# Helical minibinder variants against a bacterial DUF2188 domain-containing protein

Target, a DUF2188 domain-containing protein: MAKSGRTVSQRDDGTWANQKDGGRRATSLHKSQKQAADAARQNLKIEGGGELKIKNEDGKIRQKDTIAPAKDPFPPNG

Starting binder, a 79-residue minibinder: DVIFRYLKEAFRSDDEALSRRAREILEEIVRASLRDEDKWLDYSSDINNVIFTAFNGKSPADRAAGRRLNRLINEYRDQ

Backbone model:
């Protein structure tokens, strides 16, 4: 609840969705679970970190990862 | 697609003029694609990968553009 979150799930057409938790629509679609998860991790790093949930084809959460914020040699505001 | 490869190479370069042009092109593509759901779904993976390249780059301006476009996409897709 305090951090951003994203969910990776498979759509009926077989593509894998990367969707921000609470969002109405997928941010991006991918050919594989791995590609969607990699994209979600990058989105989360940009967004200040958070939880990545990966669902099986049956909709049950198979995996949860905690993603750290991106490390930047020029931190925000400087 | 050739354009997305071009943009990623531009953000990986040390050429500021090339990177600046790439930021302009990327924003145009994002805004045009967000207006068309079918187009967005077709391009979304490639667009995200270019944004990630900019955000992970050496240029503060490229990183800021990546952060800004990520936020814009989220705001649009959350509606």
């Amino acid at each position: 609840m305090a951090k951003s979150g994203r969910t990776v799930s498979q759509r009926d057409d077989g593509t894998w969705a990367n969707q921000k938790d609470g969002g109405r629509r997928a941010t991006s679609l991918h050919k594989s679970q791995k590609q969607a998860a990699d994209a979600a991790r990058q989105n989360l790093k940009i967004e200040g970190g958070g939880e990545l949930k990966i669902k099986n084809e049956d909709g049950k959460i198979r995996q949860k990862d905690t993603i750290a914020p991106a490390k930047d040699p020029f931190p925000p505001n400087g | 697609d050739v354009i997305f490869r071009y943009l990623k190479e531009a953000f990986r370069s040390d050429d500021e003029a090339l990177s600046r042009r790439a930021r302009e092109i990327l924003e145009e593509i994002v805004r045009a694609s967000l207006r068309d759901e079918d187009k967005w779904l077709d391009y979304s993976s490639d667009i995200n990968n270019v944004i990630f390249t900019a955000f992970n780059g050496k240029s503060p301006a490229d990183r800021a553009a990546g952060r800004r476009l990520n936020r814009l996409i989220n705001e649009y897709r959350d509606q």

The site comprised the target's Thr27–His30 strand, the preceding loop around Arg25, and a helix face running from Ala39 to Glu47. The binder's third helix lay across the strand and helix, while its fourth reached from the target's helix to the loop. No binder here was made or tested; all structures and binding effects were computed. Each variant was built on, and compared with, the best design so far, called the template.

## The target's strand, helix and loop

S44E+N56L+Q79D changed three binder residues. Ser44 had rested against target Ser28 and hydrogen-bonded to the Leu29 backbone, Asn56 had bonded to target Gln42, and Gln79 had grazed the loop. Predicted affinity decreased sharply. Glu44 traded the backbone bond for one to target His30, Leu56 made no lasting contact, and Asp79 formed a backbone bond with target Arg24. Crowding at position 44 or the lost Gln42 bond may have been responsible.

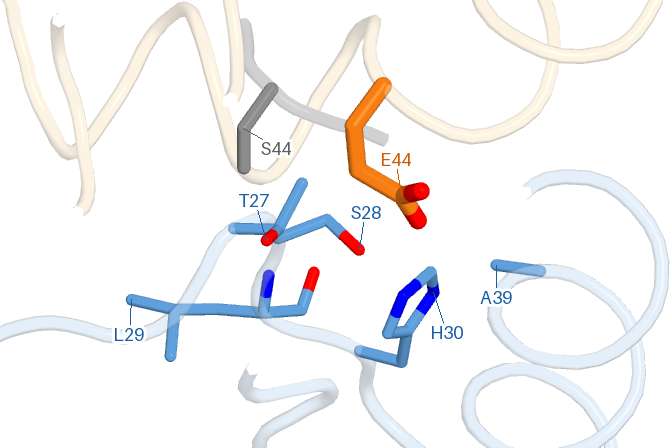
S44E near target Thr27–His30 and Ala39, with the old side chain gray, the new one orange and target residues blue. The close-ups each come from a single predicted structure, whose polar contacts are dashed; a bond that most other predictions lack is treated as absent in the text.

Q79D was then made alone, at the binder terminus that brushed target Arg24 and Arg25. Its predicted effect on binding was neutral, and the starting design remained the template. The backbone bond to Arg24 reappeared without evident benefit, which pointed to S44E or N56L as the source of the previous loss.

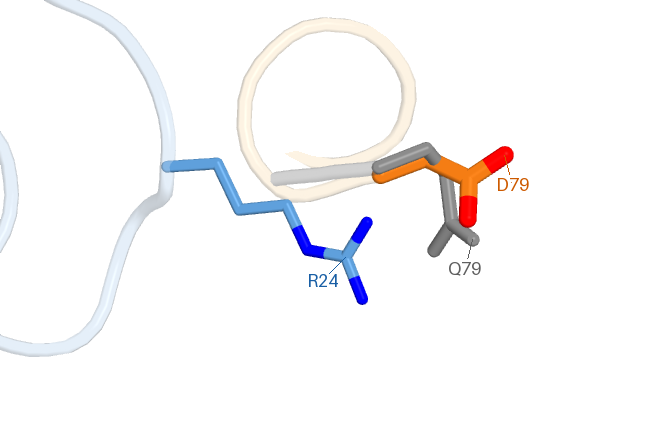
Q79D beside target Arg24.

S44K+F52H+R63Y replaced the strand-binding serine, a phenylalanine lying on target Ala39, Gln42, Asn43 and Ile46, and an arginine that salt-bridged target Asp72 and touched Phe74. The variant was predicted to be by far the weaker binder. No reliable pose emerged, so neither new contacts nor individual effects could be read.

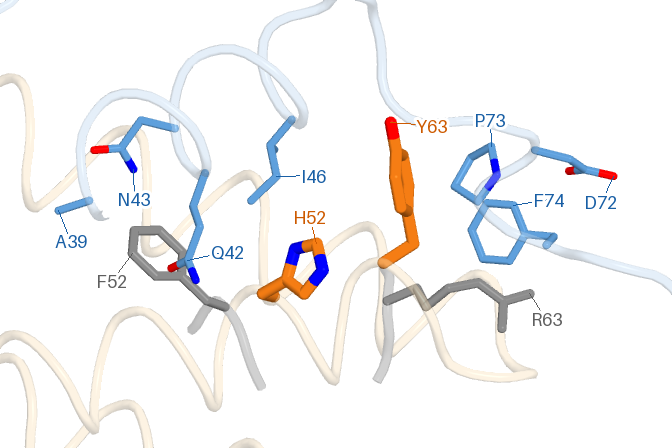
F52H+R63Y with target Ala39, Gln42, Asn43, Ile46 and Asp72–Phe74.

N70H changed an asparagine that hydrogen-bonded to target Asn43 and Glu47 and touched Ile46. The variant was predicted to bind more strongly and became the template. His70 kept the Glu47 bond and lay against all three residues, while binder Asn48 switched its bonding from target Ser28 to Gln42 and Asn43. A compact polar ring probably suited this spot by covering more of the helix while still donating a hydrogen bond.

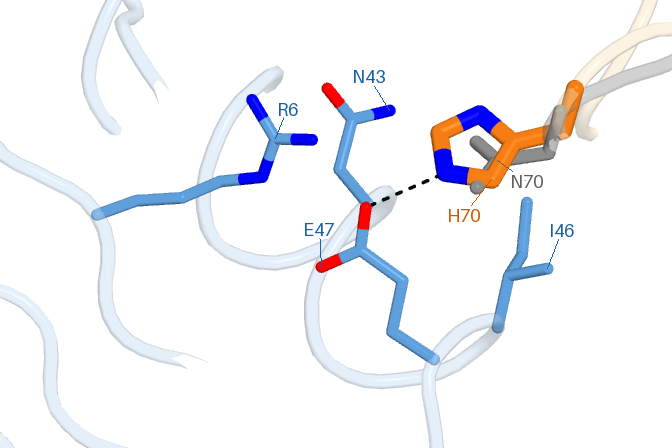
N70H among target Arg6, Asn43, Ile46 and Glu47.

F55L+H70R+N74K replaced that histidine, along with Phe55, which touched target Ile46 and Ala70, and Asn74, which bonded to target Arg6 and Glu47. It hurt predicted binding badly, leaving no dependable pose. Lost ring contacts or added positive charge near Arg6 could have contributed, but the changes were not separated.

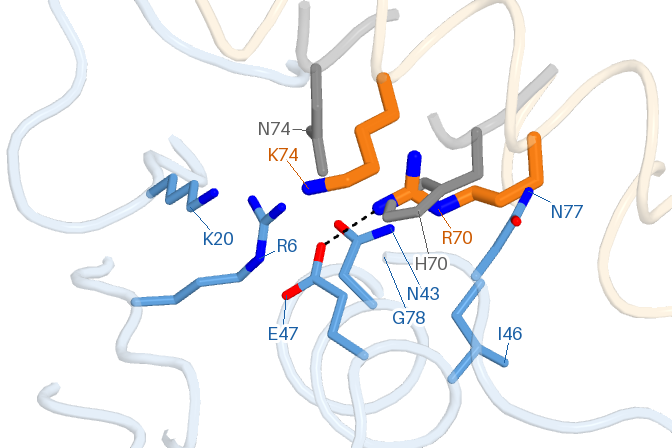
H70R+N74K with nearby target residues, including Arg6, Lys20, Asn43, Ile46 and Glu47.

Y76F+R77Q altered the binder's contact with the loop. Tyr76 had made a backbone bond with target Arg25; Arg77 had lain along Arg25, despite their like charges, and bonded to it and to the Ala26 backbone. Predicted affinity decreased. Phe76 touched Arg25 without the bond, Gln77 retained backbone bonding to the loop, and binder Asn48 lost its bond to target Gln42. Any relief of charge repulsion apparently failed to offset the pair's costs.

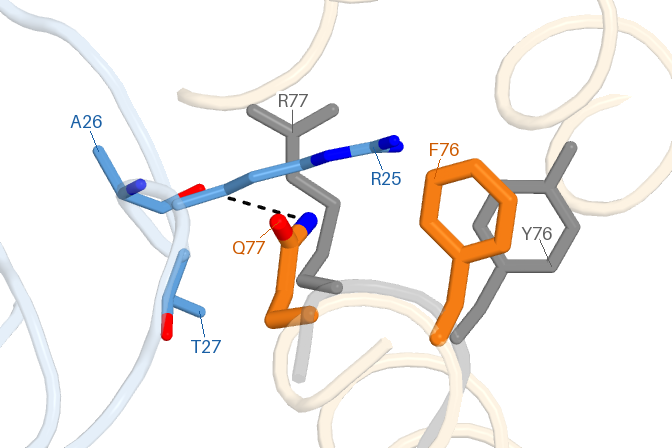
Y76F+R77Q beside target Arg25, Ala26 and Thr27.

S44Y changed only the serine that sat against target Ser28 and bonded to the Leu29 backbone. The predicted effect was strongly unfavorable. Tyr44 touched target Thr27, Ser28 and His30 and bonded to Asn43, but the backbone bond vanished, as it had with glutamate. Close approach to the strand seemed to matter more than added surface.

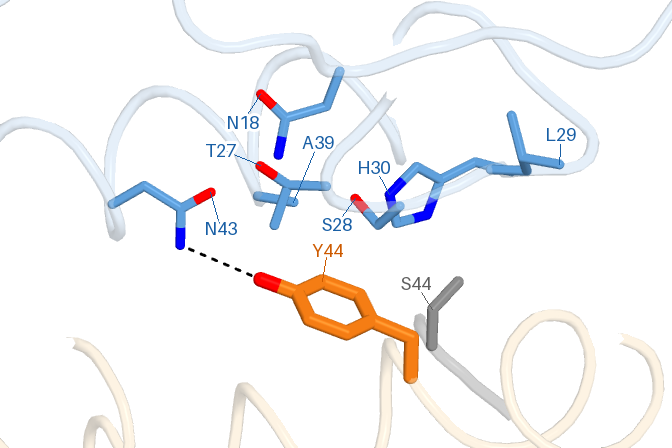
S44Y with target Asn18, Thr27–His30, Ala39 and Asn43.

H70Y enlarged the ring lying against target Asn43, Ile46 and Glu47. The variant was modelled as a much weaker binder than the template. Tyr70 kept those contacts and added bonds to target Arg6 and the Asn43 backbone. However, binder Asn48, Phe55 and Asn74 lost their respective contacts with target Gln42, Ala70 and Glu47, suggesting that the longer side chain disturbed the surrounding fit.

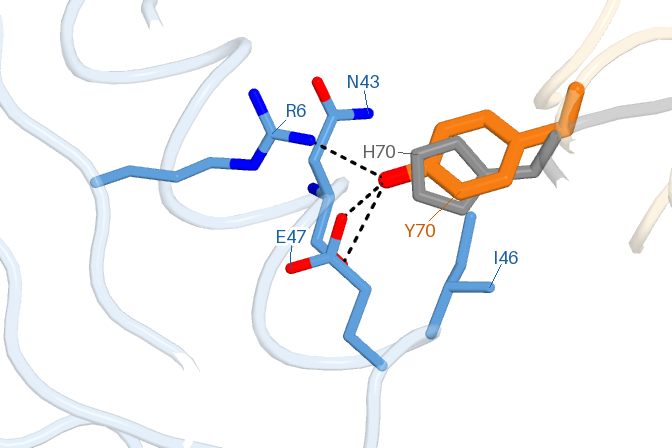
H70Y among target Arg6, Asn43, Ile46 and Glu47.

## The binder's loop and third helix

K58M changed a binder loop residue with no persistent target contact. The variant was expected to bind about as strongly as the template and was not kept. Met58 also stayed clear of the target, which probably explained the tolerance, although binder Asn48 lost its bond to target Gln42.

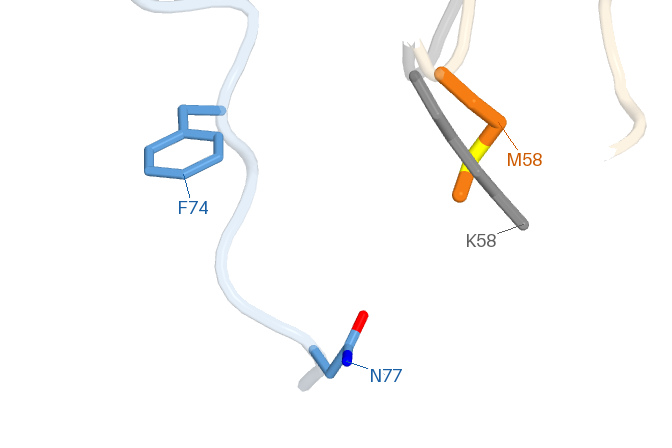
K58M with target Phe74 and Asn77.

W40F+L41F replaced a tryptophan bonded to the target's Thr27 backbone and a leucine touching target Leu29. The pair helped predicted binding and entered the template. Phe40 gave up the bond but lay against Thr27 and Leu29, while Phe41 reached target Thr15. The two rings plausibly covered the nonpolar parts of these strand residues better, though neither change was made alone.

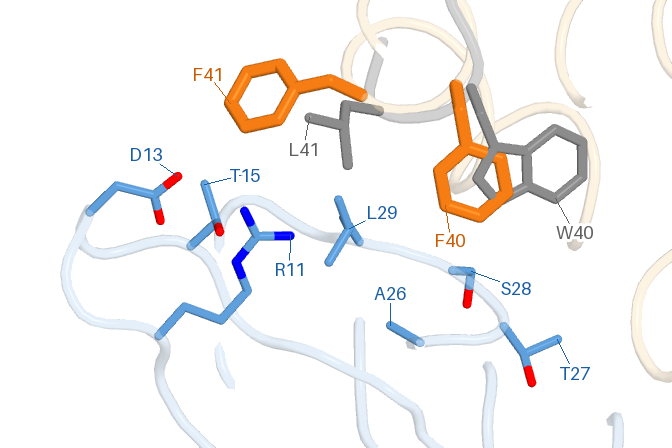
W40F+L41F with target Arg11, Asp13, Thr15 and Ala26–Leu29.

F52W enlarged the ring that now lay on target Gln42, Lys45 and Ile46. Predicted affinity was maintained, and the template stood. Trp52 touched the same residues, so this helix face appeared to accept a larger aromatic without rewarding it.

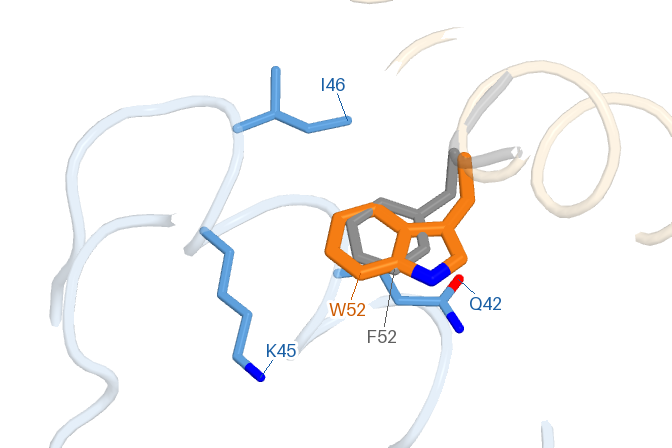
F52W against target Gln42, Lys45 and Ile46.

## The loop and the binder's C-terminal end

F52W+N74S+D78S combined that change with two serines. Asn74 had bonded to target Arg6, Thr27 and Glu47, whereas Asp78 had only skimmed target Lys20, Gly23 and Arg24. The predicted effect was favorable, and all three were carried forward. Trp52 kept the phenylalanine's contacts, Ser74 retained only the Arg6 bond, and Ser78 bonded backbone to backbone with Arg24. Since F52W alone had been neutral, one or both serines probably mattered, perhaps by letting the binder settle against the loop.

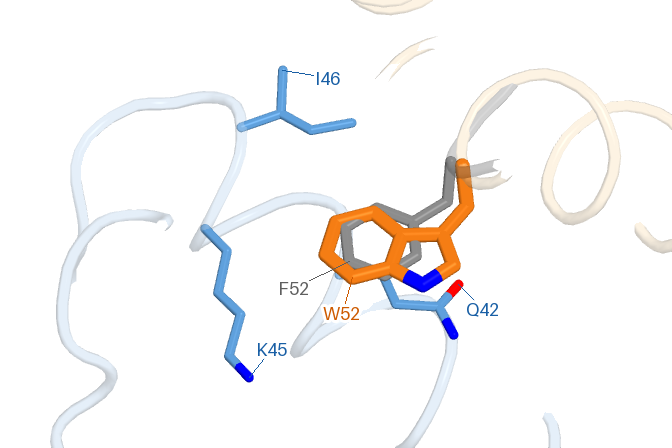
The F52W change of this variant, with target Gln42, Lys45 and Ile46.

R77Y replaced the arginine that now lay along target Arg25, Ala26 and Thr27 and bonded to the backbones of Arg25 and Ala26. The variant was predicted to be much the weaker binder. Tyr77 still touched Arg25, but its backbone bonding moved to target Arg24, and binder Phe40 and Phe41 lost contact with target Leu29 and Thr15, respectively. Arginine's reach and hydrogen-bond donors seemed to outweigh the nearby like charge.

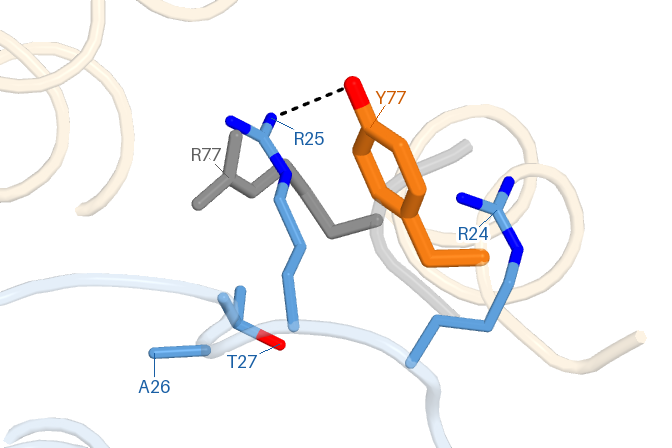
R77Y beside target Arg24–Thr27.

## Contacts along the strands and helix face

E37A+F41L changed a glutamate salt-bridged to target Arg25 and a phenylalanine now touching target Thr15 and Leu29. The variant was predicted to bind less strongly than the template. Ala37 scarcely reached Arg25, Leu41 kept only Leu29, and binder Phe40 lost its strand contacts. Either the missing charge pair or the reduced nonpolar cover could have explained the decline.

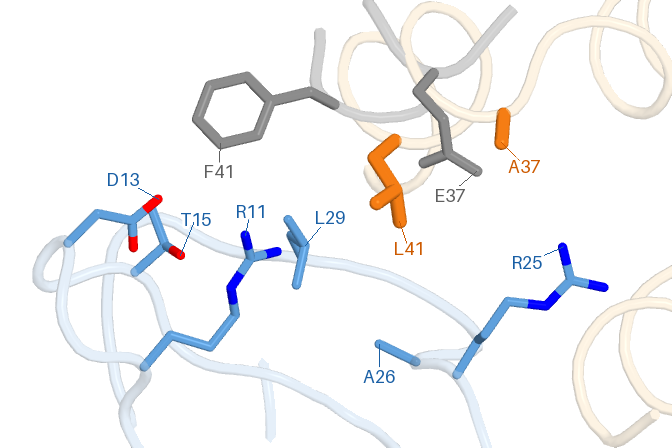
E37A+F41L with target Arg11, Asp13, Thr15, Arg25, Ala26 and Leu29.

S44Q+F55I changed the serine bonded to the target's Leu29 backbone and the ring resting on target Ile46 and Ala70. It hurt predicted binding severely, and the binder could not be placed with confidence. The result fitted the pattern for larger residues at position 44, though losing Phe55 may also have contributed.

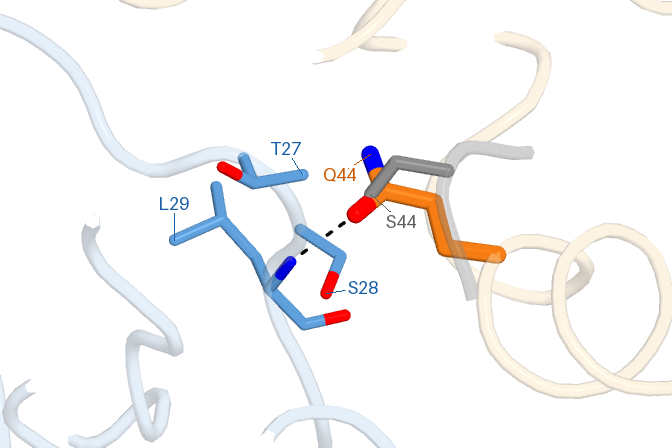
S44Q beside target Thr27, Ser28 and Leu29.

F40W+W52F+R67K reversed two earlier changes and replaced an arginine touching target Ile46. Phe40 had covered target Thr27 and Leu29, and Trp52 had covered Gln42, Lys45 and Ile46. Predicted affinity decreased. Trp40 regained the Thr27 backbone bond at the expense of that cover, Phe52 did not touch Lys45, and Lys67 still met Ile46. Given the earlier neutral exchange at position 52, F40W or R67K seemed the likelier cause.

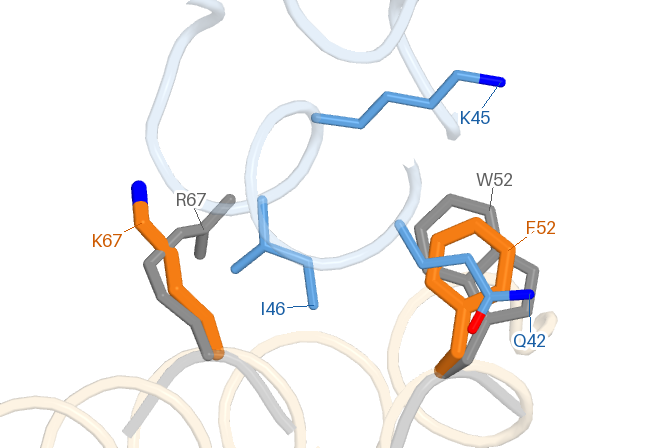
W52F+R67K with target Gln42, Lys45 and Ile46.

F41Y added a hydroxyl to the ring touching target Thr15 and Leu29. The predicted effect was neutral, and Phe41 stayed. Tyr41 made the same contacts, suggesting that the ring did the work and the hydroxyl added little.

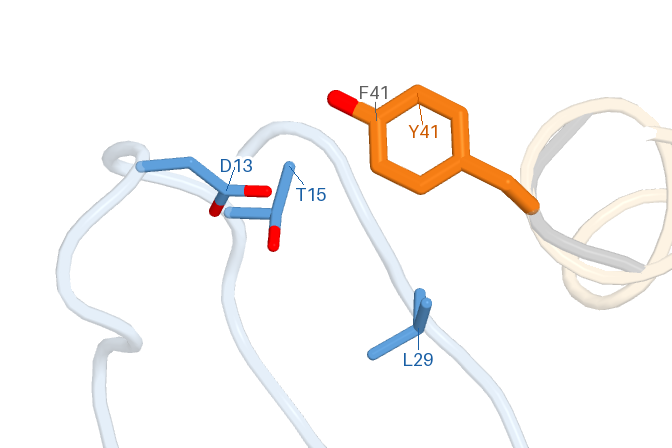
F41Y with target Asp13, Thr15 and Leu29.

## The interface as a whole

The best design carried W40F+L41F+F52W+N70H+N74S+D78S. It had a confidently modelled interface and was predicted to bind far better than the starting binder.

Final binder: DVIFRYLKEAFRSDDEALSRRAREILEEIVRASLRDEDKFFDYSSDINNVIWTAFNGKSPADRAAGRRLHRLISEYRSQ

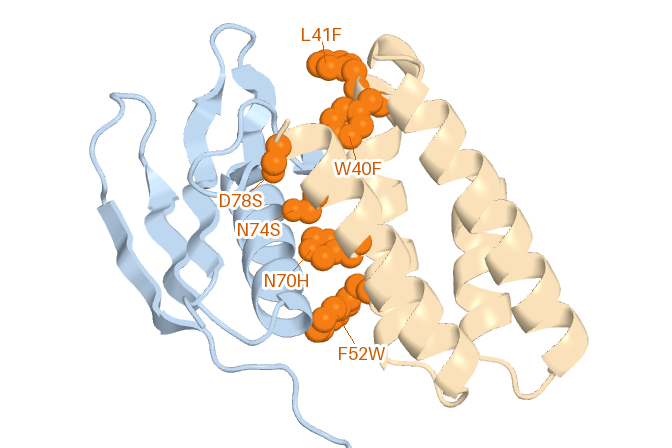
The final complex, with the target pale blue, the binder pale orange and side chains differing from the start as orange spheres.

Along the target's strands, the predictions favored phenylalanine at binder position 40 together with phenylalanine or tyrosine at 41, covering target Thr15, Thr27 and Leu29. They also favored a small serine at 44, bonded to the Leu29 backbone. Every variant with a larger residue there fared far worse, although only tyrosine was tried alone.

On the target's helix, the predictions favored rings around Ile46: phenylalanine or tryptophan at binder position 52, and histidine at 70, where it also bonded to target Glu47 and where tyrosine appeared too large. Binder Phe55, Arg67 and the polar Asn48 completed this patch, but their individual contributions were not isolated.

At the target's loop, the predictions favored binder Arg77, with Tyr76 beside it and Glu37 paired with target Arg25. Serines at 74 and 78 were favored as part of a combined change, while the changes at 58 and 79 made little difference. Overall, the predictions argued against bulk at 44, tyrosine at 70 or 77, and adding side-chain contacts at the cost of existing bonds to the target's backbone at Arg25, Ala26 and Leu29.